Editing a nanobody against a PemK/MazF family toxin

The target, a type II toxin-antitoxin system PemK/MazF family toxin from Planctomycetota: MPSTTTCKTGDVVLVRFPFTDLTTHKRRPVLVVSPNEFSARHGDIVIVPLTSRAQGREFQLDKWREAGLINPTWLKALIATVAESLVEKRLGSLHPKDEGKVASVLGTLIEAKFIG

The starting binder, a 126-residue nanobody numbered sequentially along its chain: EVQLQASGGGLVQAGGSLRLSCAASGRTISEDSNAWFRQAPGKEREFVTAIRPNGNYISYTDSVKGRFTISRDNAKNTVYLEMNSLKPEDTAVYYCATSDEGWWTDTVEEDDFDYWGQGTQVTVSS

Modelled complex:
């Protein structure tokens, strides 16, 4: 069966993500952190949201321009699963120099004993 | 609850000026991107201008450059649109909008904004 995956691990994409009020729609940049086989199997992606609102320095992408972003950008300390169908556009890919920051952020969200 | 109250519209002769106001509650406008859009009769709503939280990065649609100025008064939590040298083509309902994340592409679009005011009518007579 051919793959229908349009996103890959490390992609920076815009999604339409409903907020708590559910009356507004906006495009939001997110980082895909799920393995490619996860999305092929489930039609979903696991993401870390991105923001232009300053967070701590440990959350700031050093190479946000190279990732296809037009604003200084921080990782949010959040993780979510969203349908891949919510992806509107691919902006680029996470630069390898920022991978350590992503790993560190994910490590703060998931208790170590639940990873293996 | 977030509310945006647009006001200041009216009837003005071509060449005249108006200042629109957008008073916000439930969010701090200095921390958001703020925008004005307009909808002329029989047309789709279109982008006019937007400003990022730092205040130094402002975008204008070409047809209003040099004539319109977006600004903010943070103490009053209010966004302004100063409109000068008005033309009949500027006749529209003007909407203010705000978003915590703003826009992320080369084009500012309606879908970049979360919260919208009710609009204020501007009518420019020849």
């Amino acid at each position: 069966m051919p793959s229908t995956t349009t996103c890959k691990t490390g992609d920076v994409v815009l999604v339409r993500f409903p907020f708590t009020d559910l009356t507004t729609h906006k495009r939001r940049p997110v980082l895909v952190v799920s393995p490619n086989e996860f999305s092929a199997r489930h039609g979903d992606i696991v993401i870390v949201p991105l923001t232009s609102r300053a967070q701590g320095r440990e959350f700031q992408l050093d190479k946000w321009r190279e990732a296809g972003l037009i604003n200084p950008t921080w990782l949010k300390a959040l993780i979510a699963t969203v349908a891949e169908s919510l992806v509107e556009k691919r902006l680029g890919s996470l630069h390898p120099k920022d991978e350590g920051k992503v790993a560190s952020v994910l490590g703060t969200l998931i208790e170590a004993k639940f990873i293996g | 609850e977030v509310q945006l109250q647009a006001s200041g519209g009216g009837l003005v002769q071509a060449g005249g000026s108006l200042r629109l106001s957008c008073a916000a509650s439930g969010r701090t406008i200095s921390e958001d991107s703020n925008a004005w859009f307009r909808q002329a009769p029989g047309k789709e709503r279109e982008f006019v201008t937007a400003i990022r939280p730092n205040g130094n990065y402002i975008s204008y649609t070409d047809s209003v450059k040099g004539r319109f100025t977006i600004s903010r008064d943070n103490a009053k939590n209010t966004v302004y649109l100063e409109m000068n040298s008005l033309k009949p083509e500027d006749t529209a309902v003007y909407y203010c909008a705000t978003s915590d994340e703003g826009w992320w592409t080369d084009t500012v679009e309606e879908d970049d904004f979360d919260y919208w005011g009710q609009g204020t009518q501007v009518t420019v007579s020849s």

The site combined basic target residues (R16, K26, R27, R53, K89) with a largely nonpolar patch around L14, P29 and L69. The binder met it mainly through an acidic CDR3, with help from CDR1 and CDR2. All structures and binding effects here, however plausible, were computed rather than measured. Each trial edited the incumbent, the best design so far. Edited residues always belong to the binder.

Trial 1 made D32->M in CDR1 and D114->E in CDR3, where the aspartates formed salt bridges with target R53 and K26, respectively. What the pair did, basically, was leave predicted binding as it was. M32 made no steady contact, and E114 only packed against K26. Binder D100 switched its salt bridge from K26 to R53, which may have compensated.

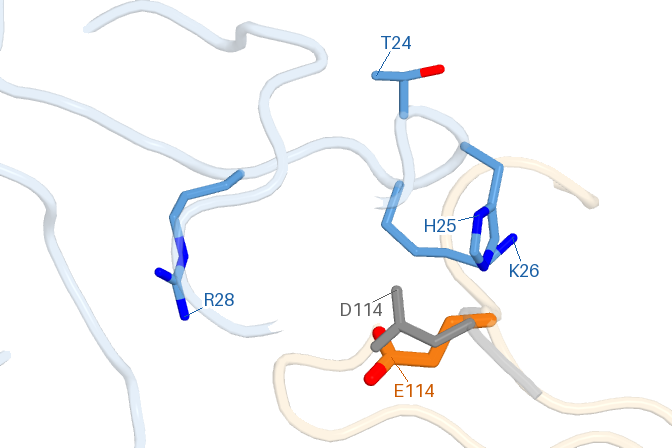
D114->E beside target T24, H25, K26 and R28, with the old side chain gray, the new one orange and target residues blue. Throughout, dashed lines are the polar contacts of just the one model drawn; the text counts only contacts that most of the models share.

Trial 2 made W103->G and Y115->Q in CDR3. The backbone of W103 hydrogen-bonded to target N71, while Y115 had no steady contact. With these edits, modelled binding appeared unaffected. G103 kept the backbone bond, which needs no side chain, so the indole was probably contributing little.

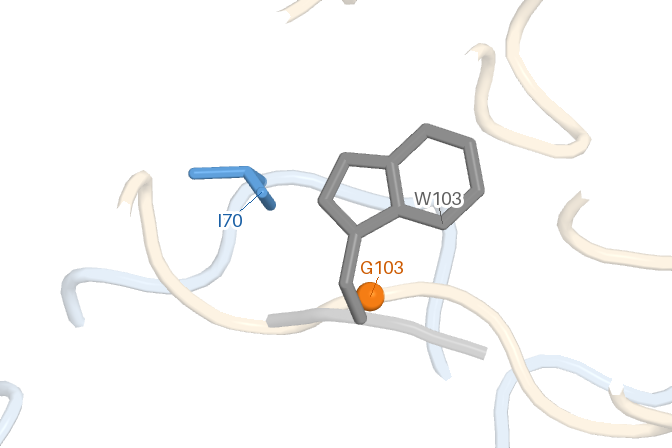
W103->G near target I70.

Trial 3 made W104->Y, T105->N and D112->R in CDR3. W104 lay against target L14, P29, T51, S52, L69 and N71; T105 grazed L14, R27, I70, K89 and L91; and D112 paired with target R27. Set against the incumbent, the variant's predicted binding was far inferior. No reliable pose emerged. Shrinking the well-packed ring and putting a positive charge beside an arginine were both plausible causes.

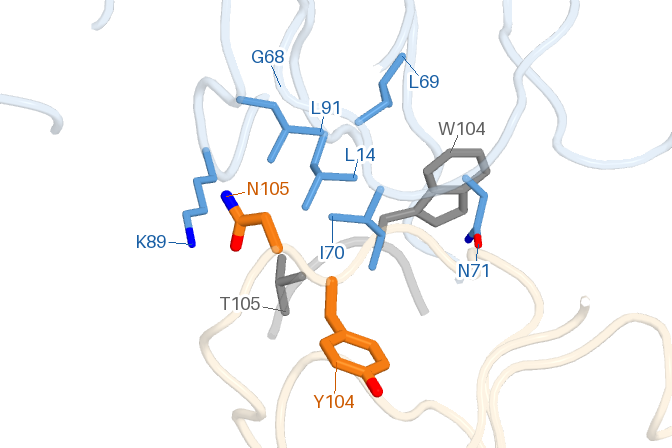
W104->Y and T105->N among target L14, L69, I70, N71, K89 and L91.

Trial 4 made E31->I in CDR1 and T105->D. E31 held target R53 through a salt bridge and a backbone hydrogen bond, whereas T105 only brushed the target. The edits basically left predicted binding unchanged. I31 kept just the backbone bond, and D105 formed salt bridges with target R27 and K89. A gain may have offset a loss, or neither mattered much.

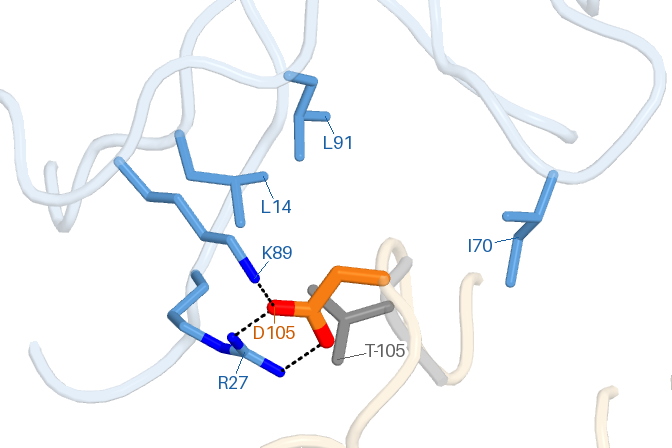
T105->D near target L14, R27, I70, K89 and L91.

Trial 5 made E109->Y and D112->K in CDR3. Both acids paired with target R27, and E109 also sat near the like-charged target E88. In their presence, computed binding appeared greatly diminished, and the complex could not be modelled with confidence. Replacing this arginine's acidic partners, one with a lysine, probably turned attraction into repulsion.

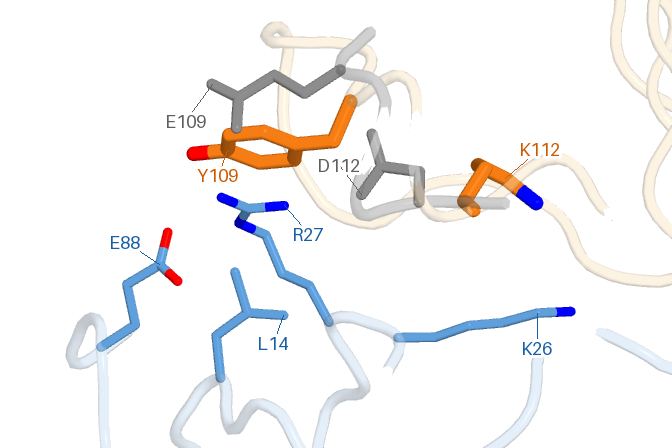
E109->Y and D112->K near target K26, R27 and E88.

Trial 6 made S99->F and D100->T in CDR3. S99 skimmed target K26, while D100 formed a salt bridge with it and packed on R53. The variant's predicted binding proved inferior to the incumbent's. F99 packed on K26 and T100 made a backbone bond to R53, but binder E101 lost a hydrogen bond to target S52. The bulky ring may have disturbed the loop, though the threonine could also have been responsible.

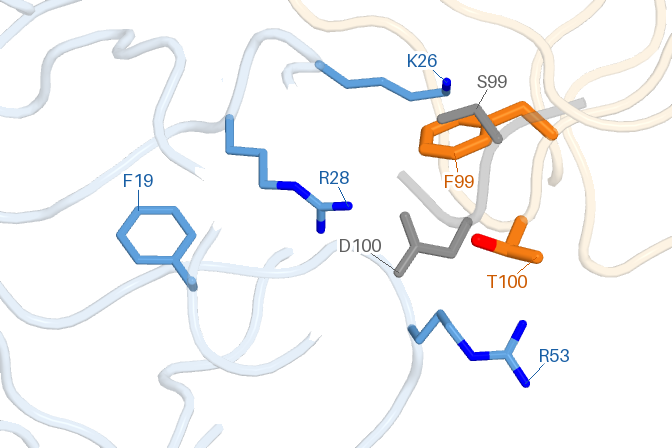
S99->F and D100->T near target F19, K26, R28 and R53.

Trial 7 made D100->H, D111->G and Y115->G. D100 touched target K26 and R53, D111 packed and paired with target R16, and Y115 had no lasting contact. What these edits did was leave modelled binding about where it was. H100 packed on and hydrogen-bonded to R53, while G111 made only glancing contacts. Neither acid seemed essential in this combination.

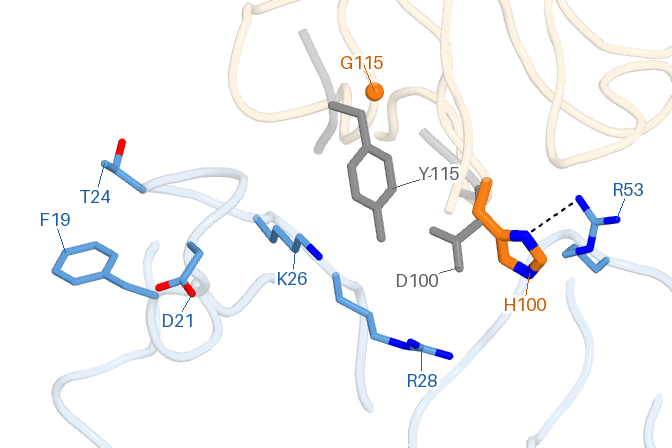
D100->H and Y115->G near target F19, D21, K26 and R53.

Trial 8 made R27->T in CDR1, R52->S in CDR2 and D114->G. Binder R27 sat near the like-charged target R53, binder R52 packed on and hydrogen-bonded to target N71, and D114 paired with target K26. With these edits, predicted binding appeared diminished. T27 and S52 of the binder made no steady contact, G114 hardly reached the target, and W104 stopped packing on N71. The combined losses probably outweighed any relief from repulsion.

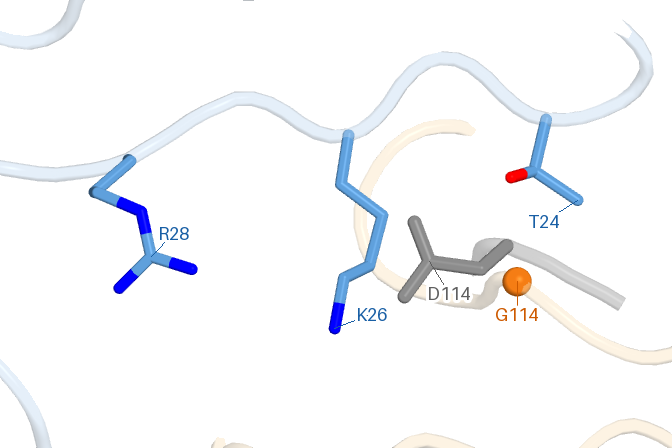
D114->G near target T24, K26 and R28.

Trial 9 made D100->N and D112->S, replacing salt-bridge partners of target K26 and R27. The variant's computed binding was indistinguishable from the incumbent's. N100 hydrogen-bonded to K26 and still packed on R53, while S112 just grazed K26. Neutral polar groups apparently sufficed, perhaps because binder E109 remained to pair with target R27.

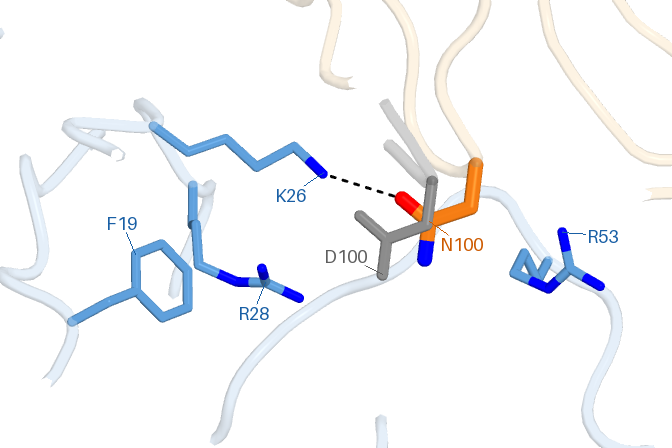
D100->N near target F19, K26, R28 and R53.

Trial 10 made E101->Q and W104->F in CDR3. E101 packed on target K26 and T51 and hydrogen-bonded to T51 and S52, beside the patch covered by W104. What the edits did, basically, was sharply reduce predicted binding, leaving no trustworthy pose. An amide accepts hydrogen bonds less strongly than a carboxylate, and phenylalanine covers less surface than tryptophan; either could have mattered.

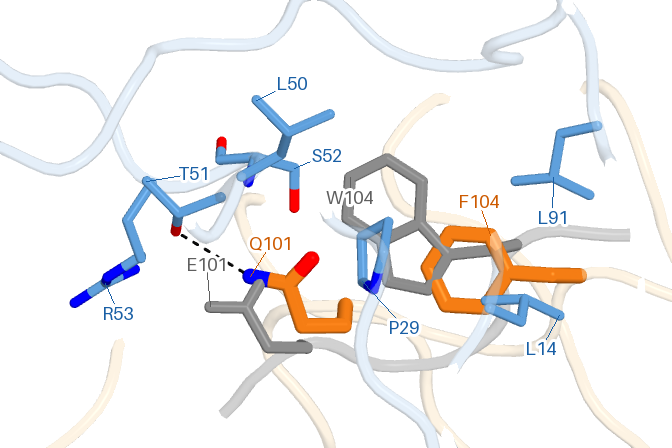
E101->Q and W104->F near target L14, P29, T51, S52 and R53.

Trial 11 made S99->R, D111->N and F113->Y in CDR3. S99 lightly touched target K26, D111 paired with R16, and F113 had no steady target contact. In their presence, modelled binding appeared much diminished, with no dependable placement of the binder. Since the D111 charge had been dispensable in trial 7, suspicion fell on an arginine beside K26, or on Y113 altering the loop's shape.

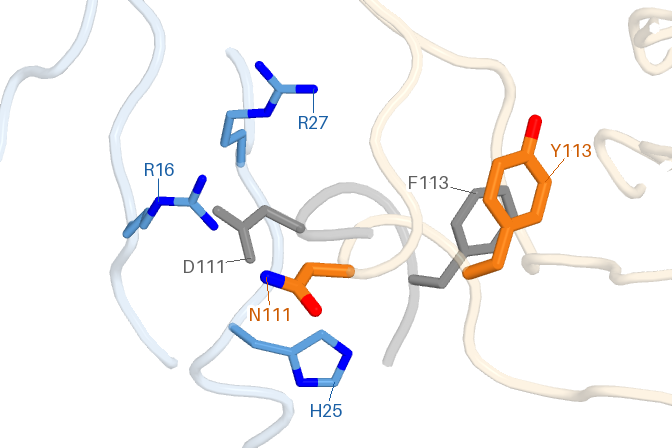
D111->N and F113->Y near target R16, H25 and R27.

Trial 12 made E109->D and D112->S, changing the acids paired with target R27. Against the incumbent, predicted binding was essentially the same. The shorter D109 kept its salt bridge and no longer sat close to target E88, while S112 only brushed K26. Keeping an acid at 109 again seemed sufficient.

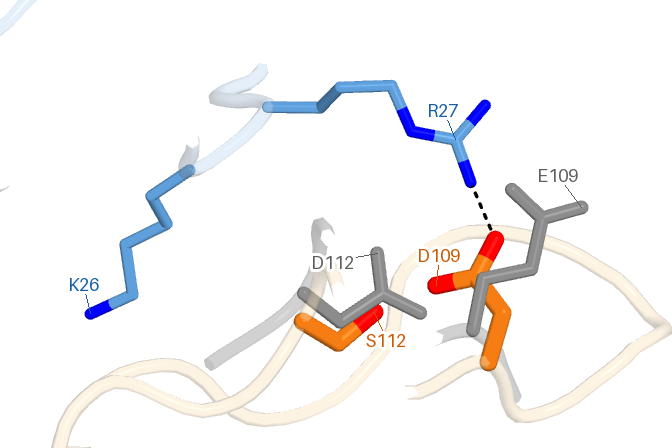
E109->D and D112->S near target K26 and R27.

Trial 13 made R27->D and W104->M. Binder R27 lay near target R53, and W104 covered the patch around target P29. The pair cut predicted binding sharply, and no credible pose was found. An acid near R53 should be electrostatically favorable, so losing the broad indole was the likelier cause, though a change in CDR1 shape could not be excluded.

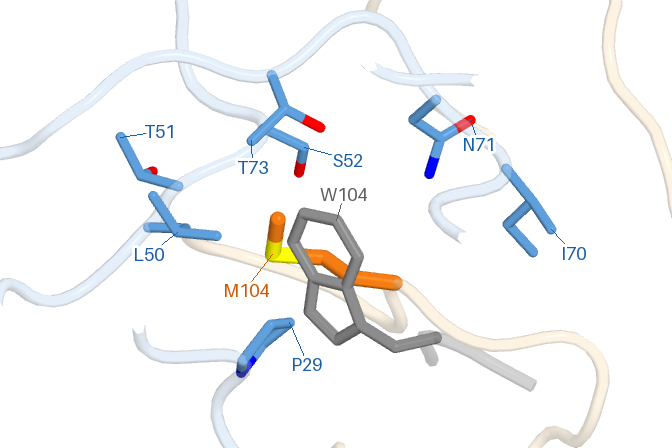
W104->M near target P29, T51, S52, I70 and N71.

Trial 14 made W103->F and T105->D. W103 bonded to target N71 through its backbone, and T105 sat loosely near target K89 and L91. With these edits, computed binding appeared greatly enhanced, and the variant became the incumbent. F103 packed on target I70, as did binder Y57, while D105 packed on K89 and L91 and formed a salt bridge with K89. Nonpolar contact and charge pairing may have worked together. T105->D had brought no net gain alongside E31->I, and neither edit was tested alone.

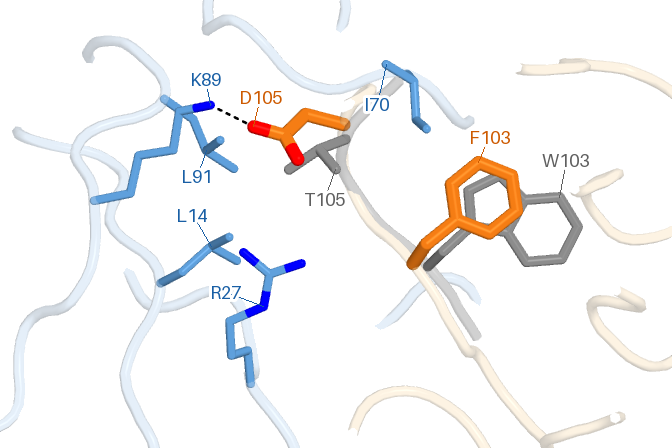
W103->F and T105->D near target L14, R27, I70, K89 and L91.

Trial 15 made N56->S in CDR2, D100->E and W104->M. In the new incumbent, N56 hydrogen-bonded to target N71, D100 paired with target R53, and W104 packed on target L14, P29, T51 and S52. The variant's predicted binding was far inferior. S56 kept its bond, but E100 lost the salt bridge, M104 missed L14, and binder R52 let go of target S52 and N71. Every replacement of W104 had accompanied a large drop, suggesting that the patch needed the full indole.

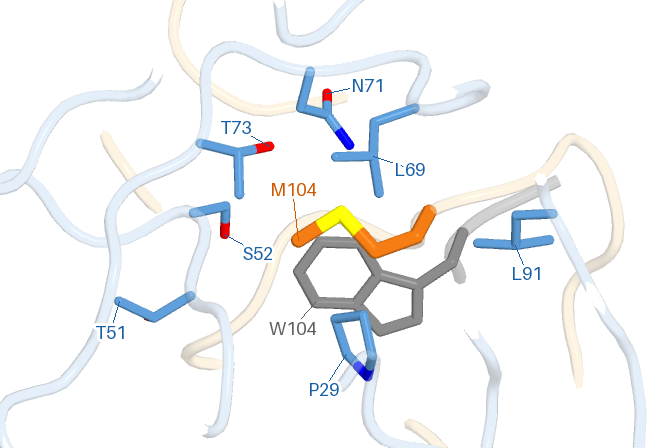
W104->M near target P29, T51, S52, L69 and N71.

Trial 16 made D112->T and D114->R, where the aspartates paired with target R27 and K26. What this did was greatly reduce modelled binding, leaving the pose unresolved. Because serine had been tolerated at 112, an arginine facing K26 was the more likely cause.

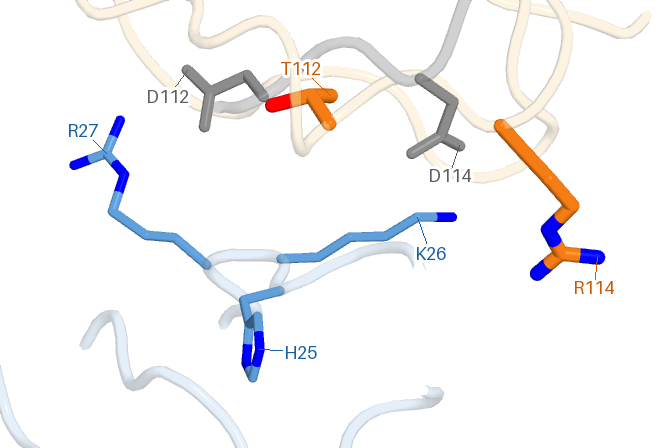
D112->T and D114->R near target H25, K26 and R27.

Trial 17 made R52->A and G55->T in CDR2 and T107->N in CDR3. Binder R52 hydrogen-bonded to target S52 and N71 and packed on I70 and N71, G55 had no steady contact, and T107 hydrogen-bonded to target R27. In their presence, predicted binding appeared enhanced, and all three were carried forward. A52 only grazed I70 and N71, N107 kept a backbone bond to target R27, and T55 packed on target W64 and P72. Binder G102 and F103 gained backbone bonds to target S52 and N71. These additions may have made up for losing the arginine, as nothing did in trial 8, but no edit could be credited alone.

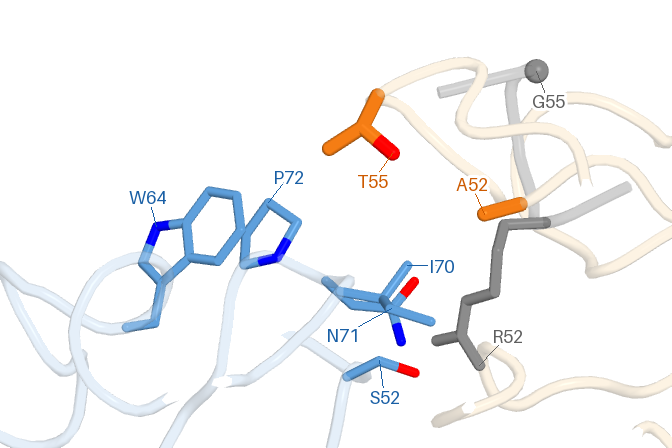
R52->A and G55->T near target S52, W64, I70, N71 and P72.

That variant was the best overall. It carried R52->A, G55->T, W103->F, T105->D and T107->N, had a confidently modelled interface, and was predicted to bind far better than the start.

Its sequence: EVQLQASGGGLVQAGGSLRLSCAASGRTISEDSNAWFRQAPGKEREFVTAIAPNTNYISYTDSVKGRFTISRDNAKNTVYLEMNSLKPEDTAVYYCATSDEGFWDDNVEEDDFDYWGQGTQVTVSS

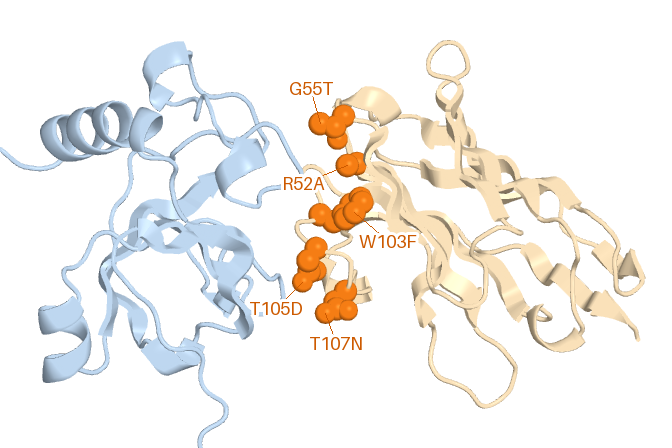
The final complex, with the target pale blue, the binder pale orange and side chains that differ from the start as orange spheres.

The predictions favored a binder built around W104, lying across target L14, P29 and L69, with E101 hydrogen-bonding to target T51 and S52. They favored further packing from F103 and Y57 on target I70 and from T55 on target W64 and P72. The basic surface suited acids: binder D105 for target K89 and R27, E109 for target R27 and R16, and D114 for target K26. Binder positions 100, 111 and 112 tolerated some neutral replacements. The predictions argued against smaller side chains at 104 and against positive charges at 99, 112 or 114, although these patterns all came from combined edits.